An antibody Fv against a Microbacterium SseB domain protein

The surface that the starting antibody covered was mostly loop: a stretch running from an arginine through a pair of aspartates to a run of largely nonpolar residues. It belonged to an SseB protein N-terminal domain-containing protein from Microbacterium. Every structure and outcome here was computed, and none rests on a binding measurement.

Target sequence: MDTENLDNAPVLVAELDRLHADAGGAGIDGEIAVWKAATRLGVWFFINRGTDDAVVPYAVQPPGMAPVVCVYSCRERAAAAAAALGQGEDVVFGLLTPKALEYALALGERGAGGIVLDHPRIGLWTPMANVSRFGAWLVPQSAIRRVSADEA

Starting design: VH: EVQLVESGGGLVQPGGSLRLSCAASGFSVSDYNIHWVRQAPGKGLEWVARINPELGKIRYADSVKGRFTISADTSKNTAYLQMNSLRAEDTAVYYCARIGSGDHGLVPGFRYWGQGTLVTVSS VL: DIQMTQSPSSLSASVGDRVTITCRASQDDPNVGFKVIAWYQQKPGKAPKLLIYWNSHLQSGVPSRFSGSGSGTDFTLTISSLQPEDFATYYCQQLYNPPFTFGQGTKVEIK

In silico complex, binder last:
Amino acid sequence: MDTENLDNAPVLVAELDRLHADAGGAGIDGEIAVWKAATRLGVWFFINRGTDDAVVPYAVQPPGMAPVVCVYSCRERAAAAAAALGQGEDVVFGLLTPKALEYALALGERGAGGIVLDHPRIGLWTPMANVSRFGAWLVPQSAIRRVSADEA
Amino acid sequence: EVQLVESGGGLVQPGGSLRLSCAASGFSVSDYNIHWVRQAPGKGLEWVARINPELGKIRYADSVKGRFTISADTSKNTAYLQMNSLRAEDTAVYYCARIGSGDHGLVPGFRYWGQGTLVTVSS
Amino acid sequence: DIQMTQSPSSLSASVGDRVTITCRASQDDPNVGFKVIAWYQQKPGKAPKLLIYWNSHLQSGVPSRFSGSGSGTDFTLTISSLQPEDFATYYCQQLYNPPFTFGQGTKVEIK
């Protein structure tokens, strides 16, 4: 929650769209490529449905499934989703990706069954069991291109 | 010891104005949202507004939007509710409230409440 | 806005009874996966007291005879064995979609 001035480089965010489009007929290998690229972003963004000091993250719940937490690849995509919920961009918060993974996994204790990327734009979801393995894809934060929120 | 103390309630005519205060002690208002919740006589609780004093983020219930203004003065550790264009249906005890903490930090639920201050809007 | 409807509006019970109060959200929005409720007890002339947060977590200092459960649109507060100090009005509150609305309340009276 201390990433108010950070965003992902736009070229890295656009790469997610390209990988997702390529994955449309590629099956599990295509989905892995998208999540690996997402995990190598510097920041993941979330939407707070609760208070600023007691966060309730936005999640969707497909029929018959546990809640799936919405994760966004940039502030603009999170803000667009928040606007669709009738909320301002002030409900968007970011976490550095290693902390974002810890946070998402901890939400499993609160009933989350997985995460979904850039809902509804990309909408690729994955079970929490898979998220527990994403840590192997992390790279040092110093190696990741990031921008200030002003530049994005 | 966390405490919230409301003041400023009273009798006012319809169309009038009143300012409520919520004096905090045991914590800094800059670190928490301060909420206002009201309760009409013999009725249930109604959430009214909140402020995050540090970030200046504010939300209102539709029933008061445009008539009430929530604010905070961090130097006095106090939140305020300015109520304008008052109506009979605004008659209530007004509480200020703050969230509490659980094992792993702050949690959604109002742990701390003031004693309330009565606002009566009547001719 | 989400309306929270409690049932029953009032009930009479004896010491030792099991009491169940329900709270239903007016909308089942499938795009809102975390639906977060708190429960409060209020005695006449007093401010509300938090009992349960995040649907089922017992606030520190609240007796273990109180429990919360539920998900989706339906939530329940249970008092497993009613005590004399439990005669009060109980409110639910949703904390996942501003404005953070309360139920209309359930009054628990001595029989």
């Amino acid at each position: 929650m201390d990433t108010e001035n950070l965003d992902n480089a736009p070229v890295l965010v656009a790469e997610l769209d390209r990988l997702h489009a390529d994955a449309g007929g590629a099956g599990i290998d295509g989905e892995i490529a998208v999540w690996k690229a997402a995990t190598r972003l510097g920041v993941w963004f979330f939407i707070n449905r609760g208070t600023d000091d007691a966060v309730v993250p936005y999640a969707v719940q497909p029929p018959g499934m546990a809640p799936v937490v919405c994760v966004y690849s940039c502030r603009e995509r999170a803000a667009a989703a928040a606007a669709a919920l009738g909320q301002g961009e002030d409900v968007v918060f970011g976490l550095l990706t290693p902390k974002a993974l810890e946070y998402a996994l901890a939400l499993g204790e609160r009933g989350a069954g997985g995460i979904v990327l850039d809902h509804p734009r990309i909408g690729l979801w994955t079970p929490m069991a898979n998220v527990s393995r994403f840590g192997a894809w992390l790279v040092p934060q110093s190696a990741i291109r990031r921008v200030s929120a002003d530049e994005a | 010891e966390v405490q919230l103390v409301e003041s400023g309630g009273g009798l006012v005519q319809p169309g009038g104005s009143l300012r409520l205060s919520c004096a905090a002690s045991g914590f800094s208002v800059s670190d928490y949202n301060i909420h206002w919740v009201r309760q009409a006589p013999g009725k249930g609780l109604e959430w009214v507004a909140r402020i995050n004093p540090e970030l200046g983020k504010i939300r209102y219930a539709d029933s008061v939007k445009g008539r009430f203004t929530i604010s905070a003065d961090t130097s006095k550790n106090t939140a305020y509710l300015q109520m304008n264009s008052l109506r009979a249906e605004d008659t209530a005890v007004y509480y200020c409230a703050r969230i509490g903490s659980g094992d792993h930090g702050l949690v959604p639920g109002f742990r701390y409440w003031g004693q309330g201050t009565l606002v009566t809007v009547s001719s | 806005d989400i309306q929270m409807t409690q049932s029953p509006s009032s009930l009479s019970a004896s010491v030792g009874d099991r009491v169940t109060i329900t709270c239903r959200a007016s909308q089942d929005d499938p795009n809102v996966g975390f639906k977060v409720i708190a429960w409060y007890q209020q005695k006449p002339g007093k401010a509300p007291k938090l009992l349960i947060y995040w649907n089922s977590h017992l606030q520190s200092g609240v007796p273990s005879r109180f429990s919360g459960s539920g998900s989706g649109t339906d939530f329940t507060l249970t008092i497993s064995s009613l005590q004399p100090e439990d005669f009060a009005t109980y409110y639910c509150q949703q904390l996942y979609n501003p404005p953070f609305t309360f139920g209309q309340g359930t009054k628990v009276e001595i029989k």

Binder residues carry H: or L: for the heavy or light chain, numbered sequentially along each chain; target residues have no prefix. Initially the heavy chain gathered around D52 and D53, while the light chain covered R49 and the V56 to A59 stretch. Each trial mutated the best design so far, called the template.

Trial 1 combined H:L106F, L:F34Y and L:N97L, and ranked far worse. In the template, L:F34 of CDR-L1 lay among P57, A59, P67, V69 and A112, a nonpolar setting that could penalize a hydroxyl. H:L106 rested on D53, and L:N97 made a hydrogen bond to R49 that a leucine side chain cannot make. The variant could not be placed reliably, so these explanations remained inferences.

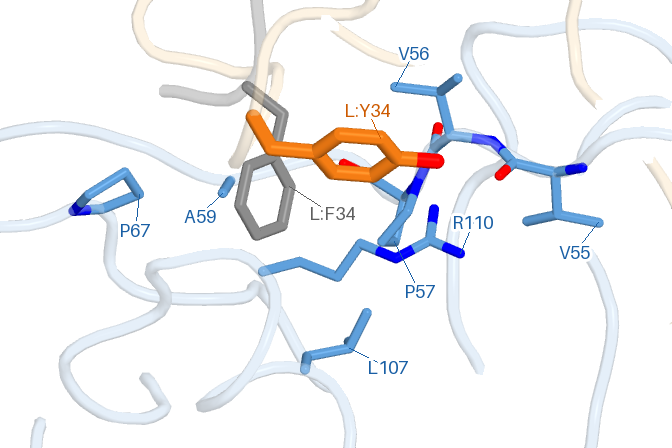
L:F34Y near P57, A59 and P67, overlaid on the template's pose, with the old side chain gray, the new one orange and target residues blue. These views use one predicted model apiece and draw its polar contacts as dashes; a bond that most other predictions lack is treated as absent in the text.

Trial 2, with L:N31Y, L:L95V and L:Y96L, brought a large predicted loss. L:N31 had only grazed Y58 to V60, L:L95 had brushed R49, G50 and V56, and L:Y96 had bonded to R49 through its backbone. No dependable pose emerged, and the old contacts offered no clear explanation.

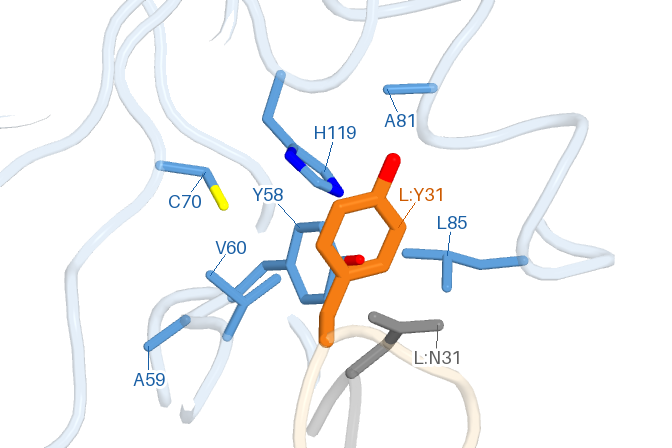
L:N31Y near Y58, A59 and V60, overlaid on the template's pose.

In trial 3, L:N31G and L:N97D were strongly deleterious in the prediction. Aspartate might have seemed a natural partner for R49, to which L:N97 had bonded, but the binder's position became uncertain. Glycine may have loosened CDR-L1, although neither mutation was tested alone.

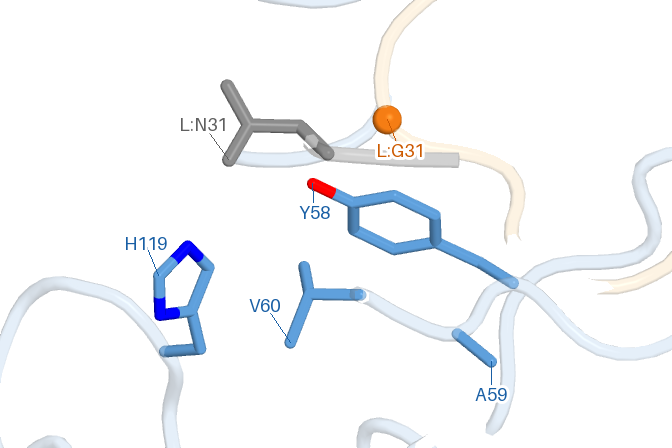
L:N31G beside Y58, A59 and V60.

Trial 4 introduced H:R50K, H:K57M and L:G33N, and was far inferior by the score. H:R50 had skimmed T51 and D52, H:K57 had donated a hydrogen bond to the backbone of D90, and L:G33 had paired backbones with A59. Methionine cannot replace that lysine donor, though without a trustworthy pose the cause stayed open.

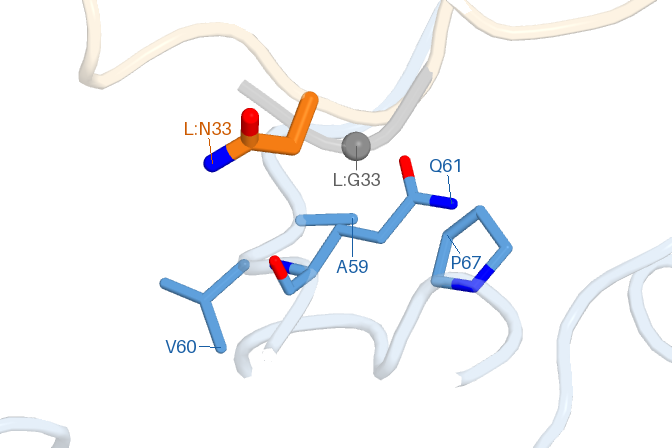
L:G33N beside A59, Q61 and P67.

L:N31L, L:Y96F and L:N97Q made up trial 5, which underperformed badly in silico. The two CDR-L3 changes were chemically mild, removing a hydroxyl and lengthening an amide, yet no convincing complex formed. Both original residues had bonded to R49, so the geometry there may have been exacting, unless L:N31L was responsible.

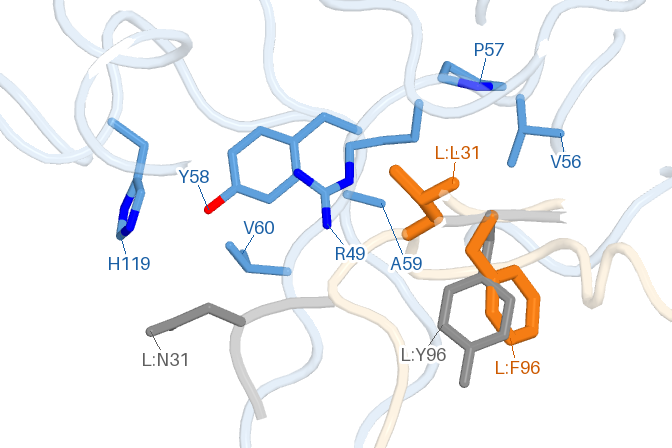
L:N31L and L:Y96F with R49 and V56 to V60, overlaid on the template's pose.

Trial 6 tested H:L106W, L:G33P and L:Y96R, and ranked much worse. Proline constrains the backbone and lacks an amide hydrogen, which could have disturbed the pairing with A59, while arginine added positive charge near R49. The docking was too uncertain to check either idea, or the effect of tryptophan near D53.

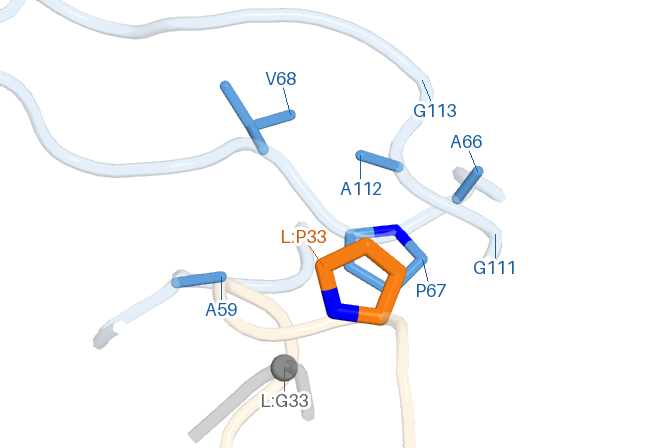
L:G33P near A59, P67 and A112, overlaid on the template's pose.

For trial 7, H:I99S and L:N31G gave a steep predicted loss. H:I99 in CDR-H3 had leaned on D53 and A54, and small, polar serine would cover less of them. No reliable pose was found, but L:N31G had also appeared in trial 3, so serine could not be singled out.

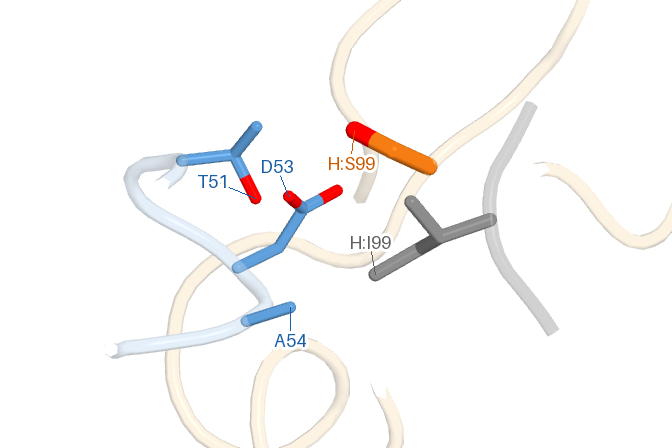
H:I99S near T51, D53 and A54, overlaid on the template's pose.

Trial 8 paired H:H104F with H:V107A, and ranked better. The histidine had made no lasting contact, whereas phenylalanine settled against the target's L95 and the helix residues E102 and Y103, plausibly burying more nonpolar surface. Alanine gave up the valine's faint touch on A54. The pose shifted: H:H35 bonded to D53, H:R50 met T51 and H:K57 formed a salt bridge with D90, while H:I99 and H:P108 left A54 and H:N33 lost its backbone bond to D53. Both mutations entered the template.

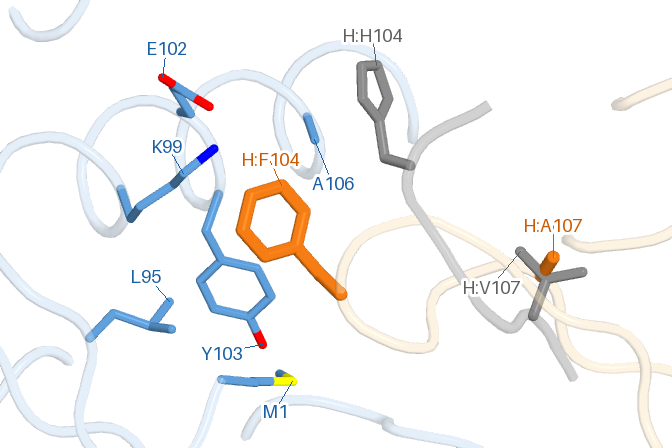
H:H104F and H:V107A with target L95, E102 and Y103, the old binder overlaid on the new pose.

In trial 9, H:N33M, H:G105R and L:F100W were predicted to be deleterious. Arginine kept the glycine's backbone bond with V55, added a bond to the backbone of D52 and lay against D53. However, methionine only touched D52 and D53, where asparagine had made hydrogen bonds, and tryptophan kept T51 but lost A54. The losses may have outweighed what arginine added.

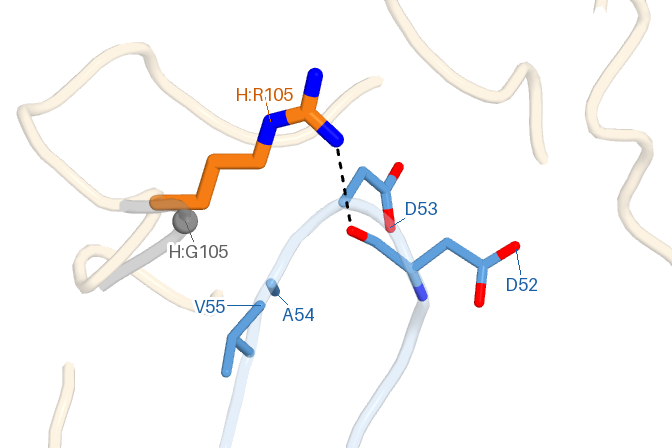
H:G105R beside D52 to V55.

Trial 10 brought H:L55H, L:G33F and L:W54F, and underperformed in silico. The new L:F33 spread over A59 to Q61 and P67, but L:F54, lacking the indole NH, lost the hydrogen bond to the backbone of R110. H:H55 lost the leucine's light touch on D52. Elsewhere, H:R50 traded T51 for salt bridges with D52 and D53, H:I99 left D53, and the D90 salt bridge broke.

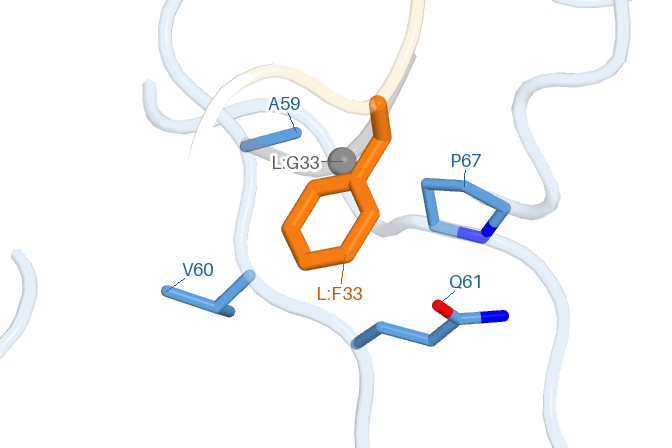
L:G33F beside A59, V60, Q61 and P67.

With L:G33M, L:W54D and L:F100Y, trial 11 was far inferior by the score. Aspartate offered R110 an opposite charge but removed the broad ring that had rested on it. The other mutations added bulk near A59 and a hydroxyl near T51 and A54. The complex was too uncertain to separate these effects.

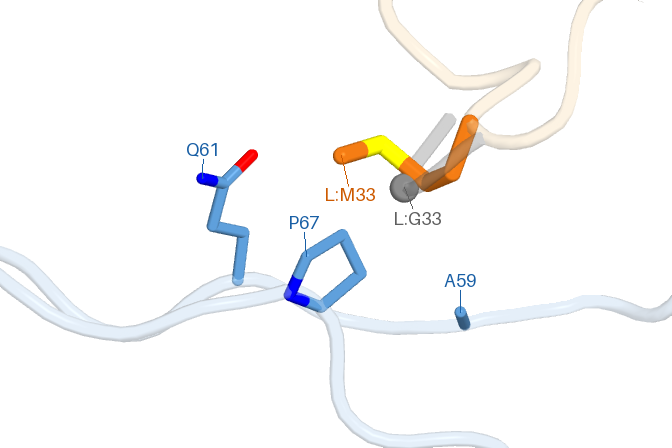
L:G33M beside A59, Q61 and P67.

Trial 12 combined H:L55H, H:G105E and L:V32I, for a large predicted loss. Glutamate lost the backbone bond with V55 and merely brushed R110, perhaps repelled by D52 and D53. Histidine again held no steady contact, and isoleucine only grazed R49 and A59. H:N33 and H:I99 recovered earlier contacts, but H:H35 lost D53, H:R50 left T51 and H:F104 left E102.

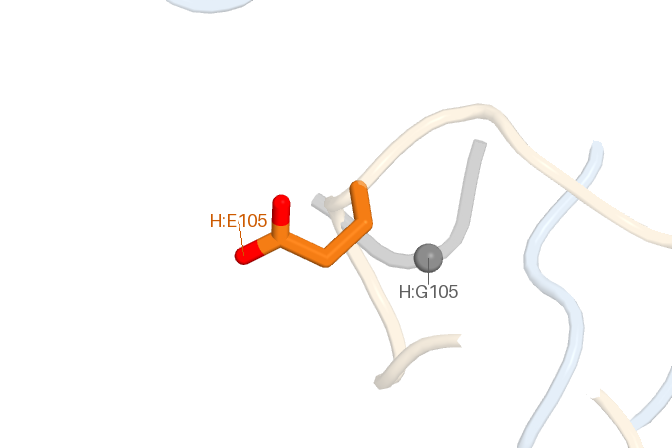
H:G105E, the old binder overlaid on the new pose, with no target residue close enough to draw.

In trial 13, H:G105K, L:H57F and L:P98G outperformed the template in silico. Lysine bonded to the backbone of D52 and lay against V55, in place of the glycine's backbone bond. Its charge probably suited this acidic loop, though arginine's presence in trial 9 showed that a cation did not guarantee a gain. Phenylalanine in CDR-L2 extended the histidine's contact with R110 to E109. L:G98 gave up the proline's contact with T51, and H:L106 left V55 and L107. All three mutations were carried forward.

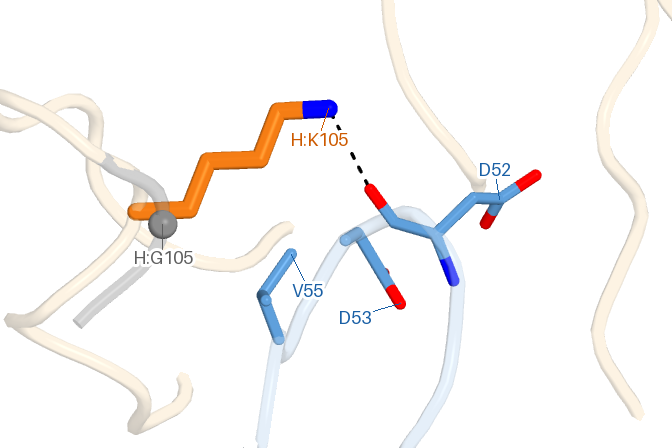
H:G105K beside D52, D53 and V55.

Trial 14 introduced H:N33A, L:V32E and L:P99R, and was predicted to be beneficial. Where valine had hardly reached R49, glutamate formed a salt bridge with it and also rested on Y58, a plausible source of the gain. Alanine still touched D53 but surrendered the asparagine's hydrogen bonds, so these were dispensable in this combination. Neither residue at L:99 made steady contact. H:L55 closed onto D52, and H:K105 gained contact with D53 and a backbone bond with V55. This variant became the template.

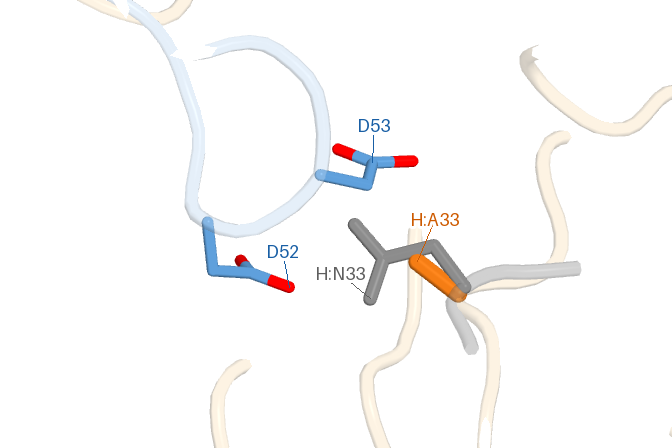
H:N33A beside D52 and D53.

Trial 15, with H:L106W, L:N31T and L:W54Y, ranked far worse. H:L106 had by then nestled among Y103, L107 and R110, bonding to R110 through its backbone; tryptophan reached only A106, perhaps being too bulky. Tyrosine stayed on R110 but lost V56 and the bond to the R110 backbone, while threonine preserved the backbone pairing with Q61. H:F104 also left E102 and Y103, and H:K105 lost its bond to D52.

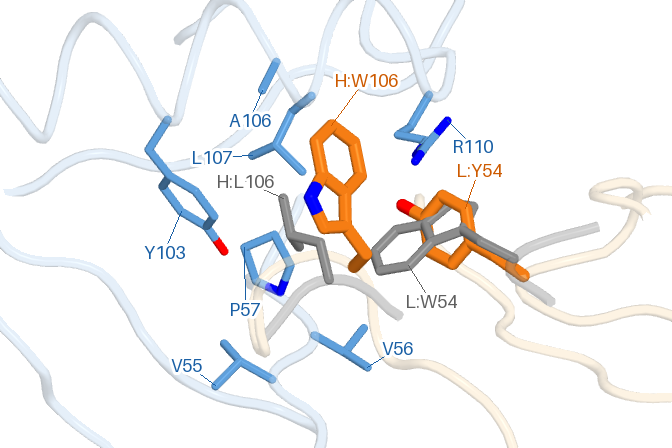
H:L106W and L:W54Y with V56, Y103, A106, L107 and R110.

H:F104M, L:V36I and L:F100G, in trial 16, underperformed by a wide margin in silico. Methionine left the target's L95, E102 and Y103 for D53 and the V55 backbone, suggesting that the ring had helped anchor CDR-H3. Isoleucine touched V56 as valine had, and glycine lost T51. L:W54 gained L107, but H:K105 lost D53, H:L106 lost L107 and L:F34 lost V56.

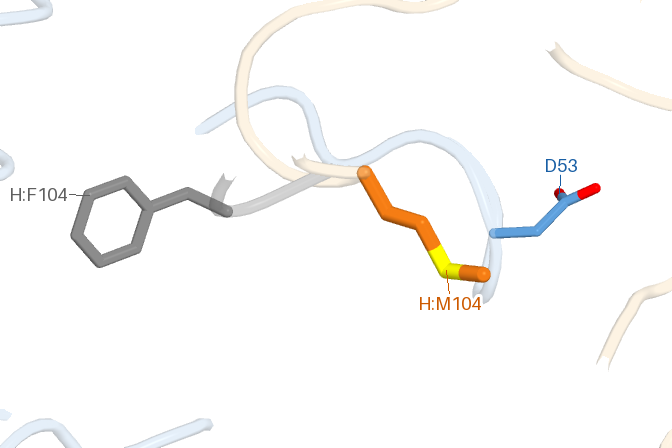
H:F104M near D53, the old binder overlaid on the new pose.

The best design overall came from trial 14. It carried H:N33A, H:H104F, H:G105K, H:V107A, L:V32E, L:H57F, L:P98G and L:P99R, ranked far better than the start, and had a confidently predicted interface.

Final design: VH: EVQLVESGGGLVQPGGSLRLSCAASGFSVSDYAIHWVRQAPGKGLEWVARINPELGKIRYADSVKGRFTISADTSKNTAYLQMNSLRAEDTAVYYCARIGSGDFKLAPGFRYWGQGTLVTVSS VL: DIQMTQSPSSLSASVGDRVTITCRASQDDPNEGFKVIAWYQQKPGKAPKLLIYWNSFLQSGVPSRFSGSGSGTDFTLTISSLQPEDFATYYCQQLYNGRFTFGQGTKVEIK

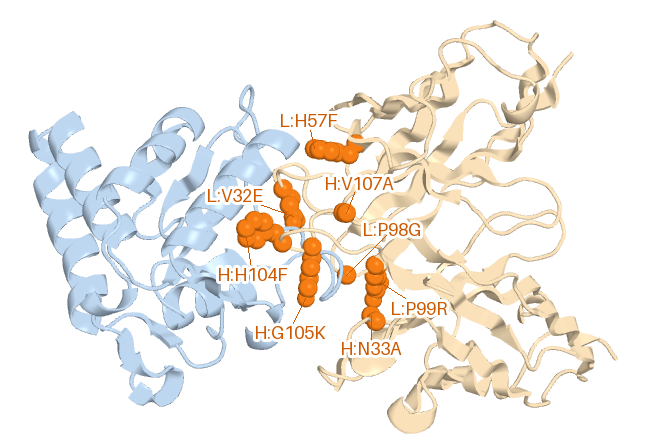
The whole final complex, with the target pale blue, the binder pale orange and side chains that differ from the start as orange spheres.

Since mutations always came in groups, the preferences at single positions remained inferences. The predictions favored nonpolar cover for the target's helical face: phenylalanine at H:104 against L95, E102 and Y103, leucine at H:106 against L107, and tryptophan at L:54 with phenylalanine at L:57 around R110. L:F34 filled the nonpolar patch around P57, P67 and V69, and L:F100 covered T51. The charged sites favored complementary partners: lysine at H:105 and hydrogen bonds from H:H35 and H:N52 at the D52 and D53 loop, lysine at H:57 for D90, and glutamate at L:32 for R49, supported by L:Y96, L:N97 and the L:G98 backbone.

The predictions argued against an acid at H:105, an aromatic ring at H:106, any side chain at L:G33, and replacing H:F104, L:N31, L:W54, L:Y96, L:N97 or L:F100. Every variant tried with such a change ranked below its template, even when the substitution looked conservative.